# Antibody variants against a Streptomycetaceae deaminase-domain protein

The target is a CMP/dCMP-type deaminase domain-containing protein from Streptomycetaceae: MIRIAFKRAIKSRCRYKVGAALVSGNRILAASANLVRNNPTVDFMHATFHAEEAVLRKVSNARGVDIYVARVDGRGRPAMAKPCERCQAALRDAGIRRIYFTVDPVTVGKMLVV

The starting binder is an antibody Fv: VH: EVQLVQSGAEVKKPGSSVKVSCKASGGTFNFYAFSWVRQAPGQGLEWMGGIIPVFDGINYAQKFQGRVTITADESTSTAYMELSSLRSEDTAVYYCARDNFPFAMRIGSFLSWGQGTLVTVSS VL: NFMLTQPHSVSESPGKTVTISCTRSSGSIGSSYVYWYQQRPGSAPTTVIYRNSNRPSGVPDRFSGSIDSSSNSASLTISGLKTEDEADYYCQSLDYDTYNVVFGGGTKLTVL

Co-folded model of the target and the binder:
């Protein structure tokens, strides 16, 4: 189930392939990839392309839920996926408990949202 | 303090497989990375591979690619290493090792070690 | 992978100081953390230094780790040597080009 975020990242049409999954206990609540954008001058900072935000929109209640965020590089390997500060704030406002994110093939970051 | 308790010694014939277990206590199993390191008699330490269970992230040393399978079972807090097509040069003590970081899970950050499992491969 | 080279053996008298070197063959020693493990005969390894210079709880402060960029090496220094320090010592680092864990060949410390 934890691989769901990574599988969604692989399927992303974006140049930077990111996926996210919301998990409660043993249950996957939702999963999503970031959205495709072809214009690099478009303001991605409004978070319409972030996998974290996309997955939050798929559930009515994410309080106490964990989120897994994965990125894949051009060789298909895990890459840095730490949520930006805006996404961290959105996850905190949603009541997310923990964030797990890929760093590299041998490292996964973990943080409590509090 | 975390404890890593490994399965008992095994004697195997060439061509067979062995599966060694490593049961972790003293913490949440999915918050750690686990590695397998072996040591042949009179030799140094040799990394075989590692796993990050929460992400299902698995990395194998190139030497063992295709012969080693590393798995984890969250429900029993146990990591496993299976080595197939055994040869006499696979006779070694096999160790599991675990990281201990509050904000990352990283293979290659060995802070806790199991007691070791002797695997002897002989006819 | 790069190699980590250690002297095969070192010896020194009780109360004295010994330094065990760990030289990296390619790439910078500073590009990855260095770890040090102690292994007494018949026992599993234990960690004495993590992330270059940190000691786990229970490891005496007479154990110290350092990095020397000019010689591309790490060092484990043990001061006030005691007979219980007699063991094999291994350095270890991660190769970020291959994501493989690399151990040094080990150093046998004899306390005479």
């Amino acid at each position: 189930m934890i691989r769901i975020a990574f599988k969604r990242a692989i399927k992303s049409r974006c140049r930077y392939k990111v996926g996210a999954a919301l998990v409660s206990g043993n249950r996957i609540l939702a999963a999503s990839a970031n959205l495709v954008r072809n214009n690099p001058t478009v303001d991605f900072m409004h978070a319409t392309f972030h996998a974290e935000e996309a997955v939050l929109r798929k559930v009515s209640n994410a309080r106490g839920v964990d989120i897994y965020v994965a990125r894949v590089d051009g060789r298909g390997r895990p890459a840095m996926a730490k949520p930006c500060e805006r996404c961290q704030a959105a996850l905190r406002d949603a009541g997310i408990r923990r964030i797990y994110f890929t760093v590299d093939p041998v490292t996964v970051g973990k943080m409590l949202v509090v | 303090e975390v404890q890593l308790v490994q399965s008992g010694a095994e004697v195997k014939k060439p061509g067979s497989s062995v599966k060694v277990s490593c049961k972790a206590s003293g913490g949440t199993f999915n918050f750690y990375a686990f590695s397998w390191v072996r040591q042949a008699p009179g030799q140094g330490l040799e990394w075989m591979g590692g796993i990050i269970p929460v992400f299902d992230g698995i990395n194998y040393a190139q030497k063992f690619q295709g012969r080693v399978t590393i798995t984890a079972d969250e429900s029993t807090s146990t990591a496993y290493m299976e080595l197939s097509s055994l040869r006499s040069e696979d006779t070694a003590v096999y160790y599991c090792a675990r990281d201990n970081f509050p904000f990352a899970m990283r293979i290659g950050s060995f802070l806790s070690w199991g007691q070791g499992t002797l695997v002897t491969v002989s006819s | 992978n790069f190699m980590l080279t250690q002297p095969h053996s070192v010896s020194e008298s009780p109360g004295k100081t010994v330094t065990i070197s760990c030289t990296r063959s390619s790439g910078s020693i500073g590009s990855s953390y260095v770890y040090w493990y102690q292994q007494r005969p018949g026992s599993a390894p234990t960690t004495v230094i993590y992330r270059n210079s940190n000691r786990p709880s229970g490891v005496p402060d007479r154990f110290s780790g350092s990095i020397d960029s000019s010689s591309n090496s790490a060092s484990l220094t043990i001061s006030g040597l005691k007979t219980e320090d007699e063991a094999d010592y291994y350095c270890q680092s991660l190769d970020y080009d291959t994501y493989n864990v690399v151990f040094g060949g080990g150093t046998k410390l004899t306390v005479l």

Antibody residues are marked HC (heavy chain) or LC (light chain), and numbering is sequential along each chain. All structures and outcomes here are model predictions, not experimental measurements.

The site centres on target residues Asp104 to Lys110. CDR-H3 runs alongside them, with HC Phe103, Met105 and Ile107 pairing backbone to backbone with target Lys110, Val108 and Val106. In CDR-H2, HC Phe55 rests against a largely nonpolar patch that includes target Ile2, Phe6 and Val108, while HC Asp56 forms a salt bridge with target Arg3. CDR-H1 reaches target Tyr100, and LC Tyr99 covers target Asp104 to Val106.

## The surface around target Val106

HC p.Ile107Thr is inferior to the starting design by the score. Isoleucine lies against target Val106, adding nonpolar contact to their backbone hydrogen bond, whereas the mutant cannot be placed reliably. Threonine is also branched, but smaller and more polar, which probably suits a valine neighbour less well.

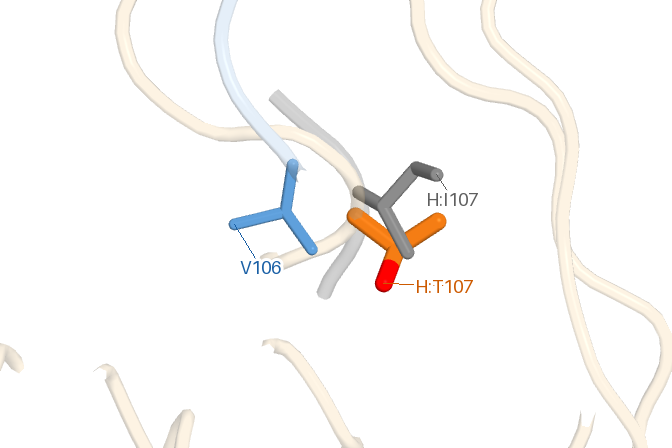
HC p.Ile107Thr overlaid on the earlier pose beside target Val106, with the old side chain gray, the new one orange and the target blue. In every panel, a dashed line is a polar contact in that particular model; the description keeps to bonds found in a majority of the models.

With HC p.Gly57Met, predicted affinity increases greatly, and this mutant becomes the working design. Glycine makes no lasting contact, while methionine reaches target Pro78, Pro105, Val106 and Val108, plausibly covering hydrophobic surface that was left open. Nearby, HC Val54 gains a backbone hydrogen bond with target Ile2, and HC Phe55 gains target Tyr100 and Phe101. HC Phe31 lets go of target Arg98 and Lys110, and HC Ile52 of target Val106.

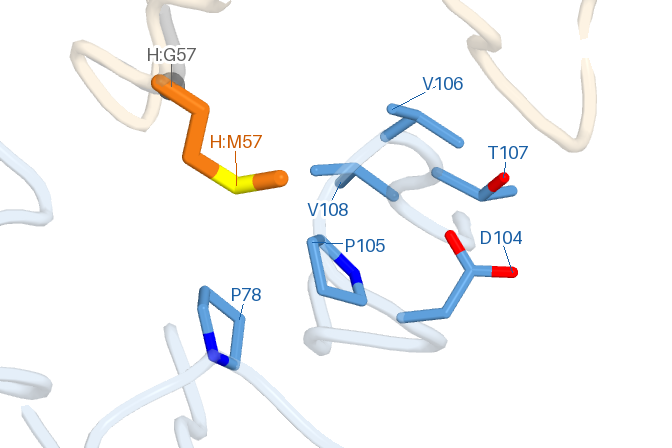
HC p.Gly57Met with target Pro78 and Asp104 to Val108.

## The patch around target Tyr68 and Tyr100

HC p.Phe55His is far less likely to bind than the working design, by the model. Phenylalanine sits among target Ile2, Tyr68, Tyr100, Phe101, Thr102 and Val108; with histidine, the docking is uncertain. A smaller, polar ring seems a poor match for these mostly hydrophobic surroundings.

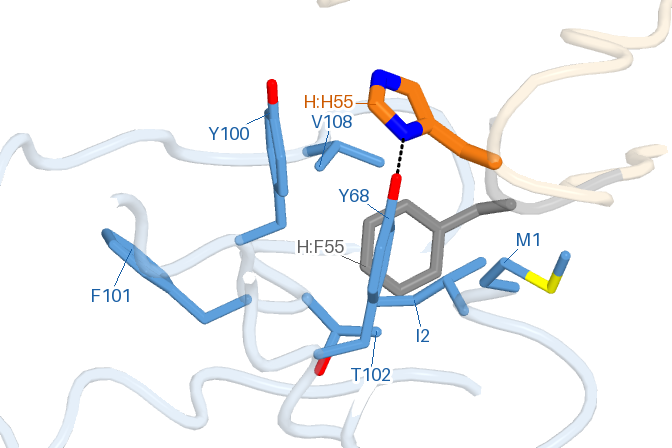
HC p.Phe55His among target residues including Ile2, Tyr68, Tyr100 and Val108.

Predicted affinity decreases sharply with HC p.Phe55Gln. The same ring contacts give way to a complex the model cannot settle. Together, histidine and glutamine suggest that hydrogen-bonding ability cannot replace a broad nonpolar face here.

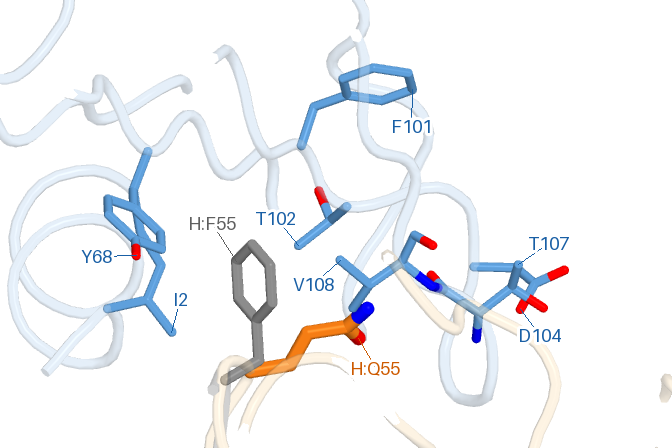
HC p.Phe55Gln overlaid on the earlier pose, near target Ile2, Tyr68, Phe101 and Val108.

In CDR-H1, HC p.Phe31Asp is far inferior by the score. Phenylalanine leans on target Tyr100, and the mutant has no dependable bound arrangement. A carboxylate is costly to remove from water, which may make it a poor partner for that ring.

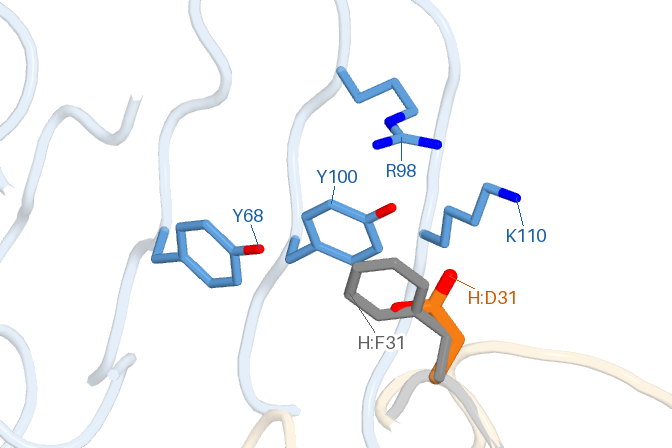
HC p.Phe31Asp overlaid on the earlier pose, with target Tyr68, Arg98, Tyr100 and Lys110.

## Along target Pro105 to Lys110

HC p.Arg106Trp makes binding much less likely, by the model. Arginine hydrogen-bonds to target Thr107, while the tryptophan mutant finds no trustworthy placement. The substitution trades a flexible, charged side chain for a rigid, neutral ring, and either difference could matter.

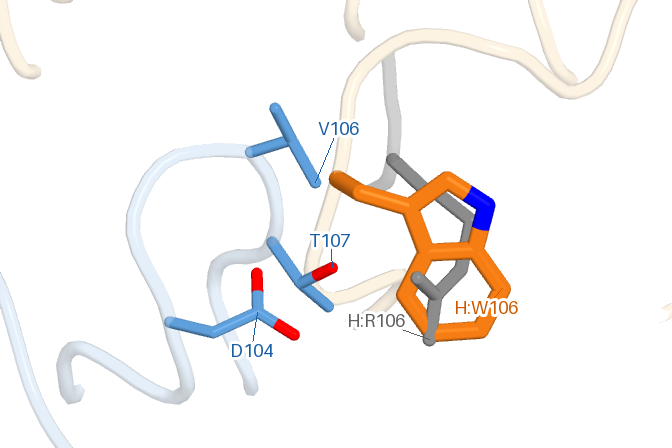
HC p.Arg106Trp overlaid on the earlier pose, with target Asp104, Val106 and Thr107.

With HC p.Met57Val, predicted affinity decreases. Valine still meets target Pro78 but loses methionine's contacts with target Pro105, Val106 and Val108. Both side chains are hydrophobic, so the position appears to reward reach, which glycine also lacks. Methionine stays.

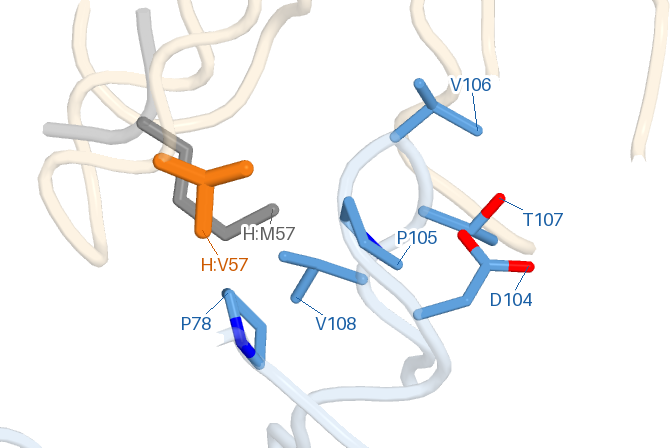
HC p.Met57Val with target Pro78 and Asp104 to Val108.

HC p.Phe101Asp is superior by the score and joins the working design. The phenylalanine has no stable contact at this stage, whereas the aspartate's backbone hydrogen-bonds to target Lys110. HC Phe55 and Met57 also gain target Phe6, while HC Val54 loses its bond to target Ile2. Phenylalanine makes the same Lys110 bond in the starting design, so that bond does not require aspartate. The benefit may come from replacing an idle hydrophobic ring with a negative charge in the lysine's vicinity, although no salt bridge appears.

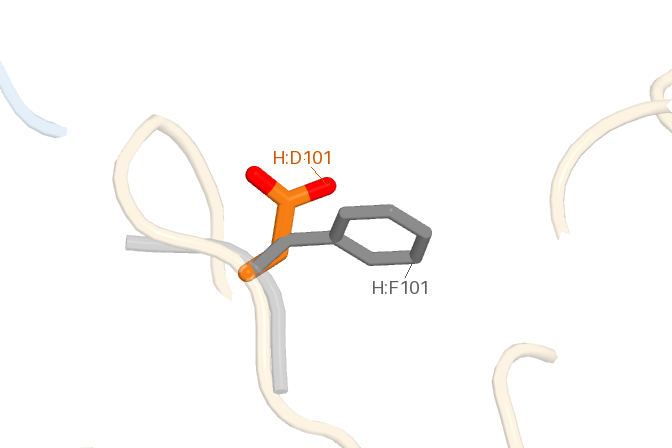
HC p.Phe101Asp, with no target residue close enough to draw.

HC p.Arg106Asp brings a large decrease in predicted affinity. Arginine now only grazes target Val106 and Thr107, yet the mutant cannot be docked with any certainty. Charge reversal may contribute, but such faint contacts do not explain the size of the loss.

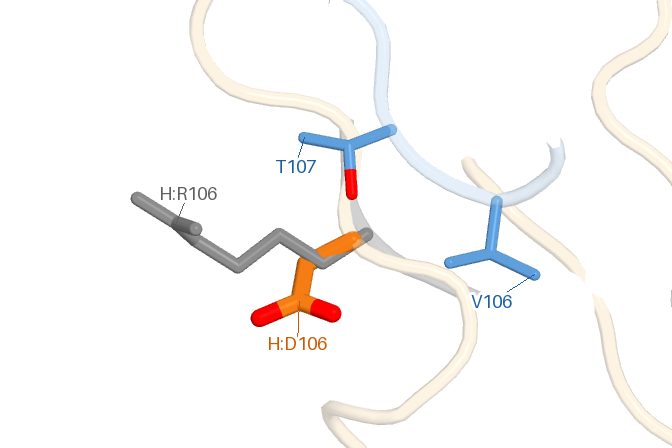
HC p.Arg106Asp overlaid on the earlier pose, with target Val106 and Thr107.

## Heavy-chain contacts with the target's strands

By the model, HC p.Phe31Leu is more likely to bind, and the substitution is carried forward. Phenylalanine by now touches target Tyr68 and Tyr100; leucine keeps only Tyr100, and HC Phe55 loses target Phe101. These losses do not account for the gain. Set beside aspartate, leucine suggests that the position wants a nonpolar side chain but needs no ring.

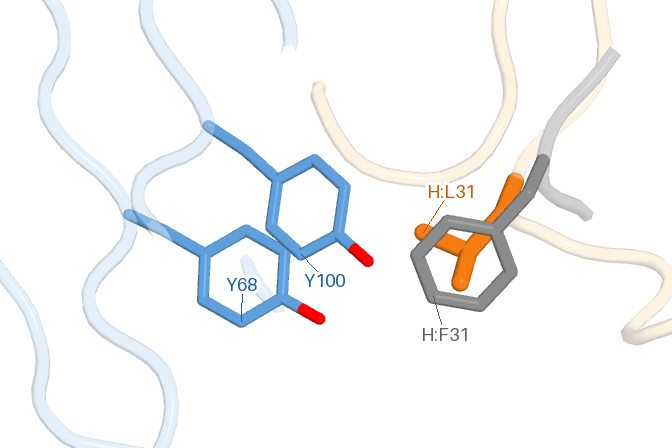
HC p.Phe31Leu with target Tyr68 and Tyr100.

HC p.Ile52Phe is far inferior to the working design by the score. Phenylalanine keeps isoleucine's contacts with target Thr107 and Val108 and adds Val106, against which LC Leu94 and Tyr96 also settle. However, HC Met57 loses target Val108, and the hydrogen bonds from HC Asn59 to target Pro105 and HC Phe103 to target Lys110 disappear. The larger ring probably displaces its neighbours from more valuable interactions.

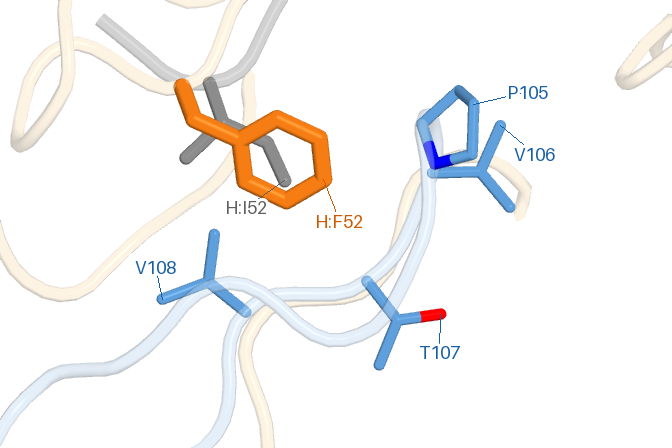
HC p.Ile52Phe with target Pro105 to Val108.

Predicted affinity decreases steeply with HC p.Arg106Gly. Arginine's light touch on target Val106 and Thr107 gives way to an unresolved binding mode. Since bulky, acidic and minimal replacements all fare badly, arginine may supply a useful positive charge or support the shape of CDR-H3.

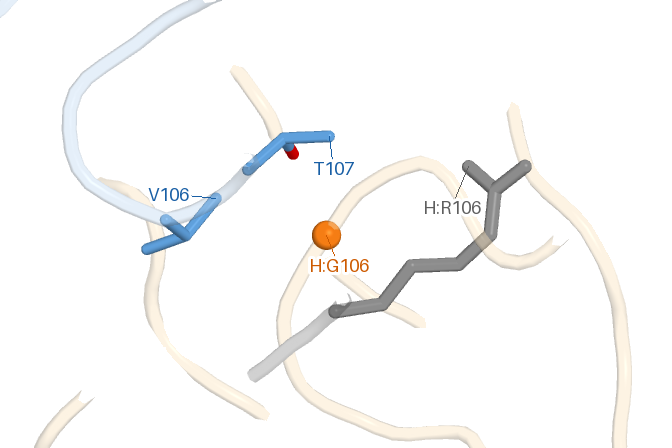
HC p.Arg106Gly overlaid on the earlier pose, with target Val106 and Thr107.

## The rim in CDR-H1 and CDR-L3

HC p.Asn30Ile leaves predicted affinity about unchanged and is not adopted. Asparagine just brushes target Met1, and isoleucine makes no consistent contact, so neither seems to contribute much.

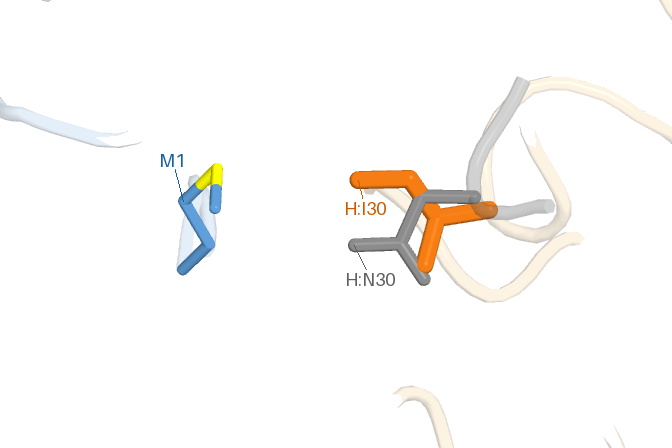
HC p.Asn30Ile with target Met1.

LC p.Leu94Ala is much less likely to bind, by the model. Leucine skims target Val106, while alanine holds no contact. LC Tyr96 comes against Val106 and the HC Leu31 backbone hydrogen-bonds to target Lys110, so the contacts leave the drop unexplained. Leucine may brace the neighbouring antibody loops.

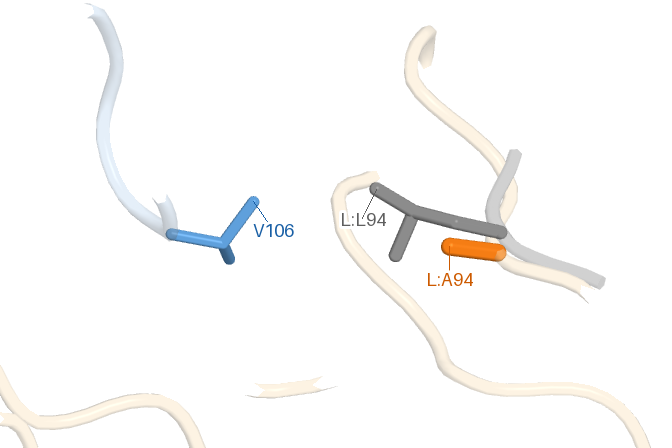
LC p.Leu94Ala with target Val106.

## The whole interface

The best design carries HC p.Gly57Met, p.Phe101Asp and p.Phe31Leu. It is far superior to the start by the score, and its interface is confidently predicted.

Its sequence is: VH: EVQLVQSGAEVKKPGSSVKVSCKASGGTFNLYAFSWVRQAPGQGLEWMGGIIPVFDMINYAQKFQGRVTITADESTSTAYMELSSLRSEDTAVYYCARDNDPFAMRIGSFLSWGQGTLVTVSS VL: NFMLTQPHSVSESPGKTVTISCTRSSGSIGSSYVYWYQQRPGSAPTTVIYRNSNRPSGVPDRFSGSIDSSSNSASLTISGLKTEDEADYYCQSLDYDTYNVVFGGGTKLTVL

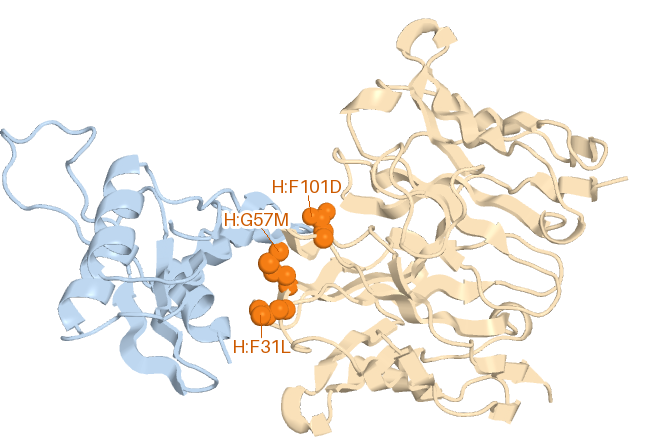
The final complex, with the target pale blue, the binder pale orange and side chains that differ from the start as orange spheres.

The predictions favor a hydrophobic CDR-H2: a nonpolar aromatic ring at HC 55 among target Ile2, Phe6, Tyr68 and Tyr100, a long side chain at HC 57 spanning target Pro78 and Val108, and a compact isoleucine at HC 52. They also favor CDR-H3 backbone pairing with target Val106, Val108 and Lys110, accompanied by aspartate at HC 101, arginine at HC 106 and isoleucine at HC 107. Leucine suits both HC 31, against target Tyr100, and LC 94.

They argue against polar replacements at HC 31, 55 and 107, a short side chain at HC 57 and extra bulk at HC 52. They also warn against treating HC Arg106 or LC Leu94 as expendable because their contact with the target is slight.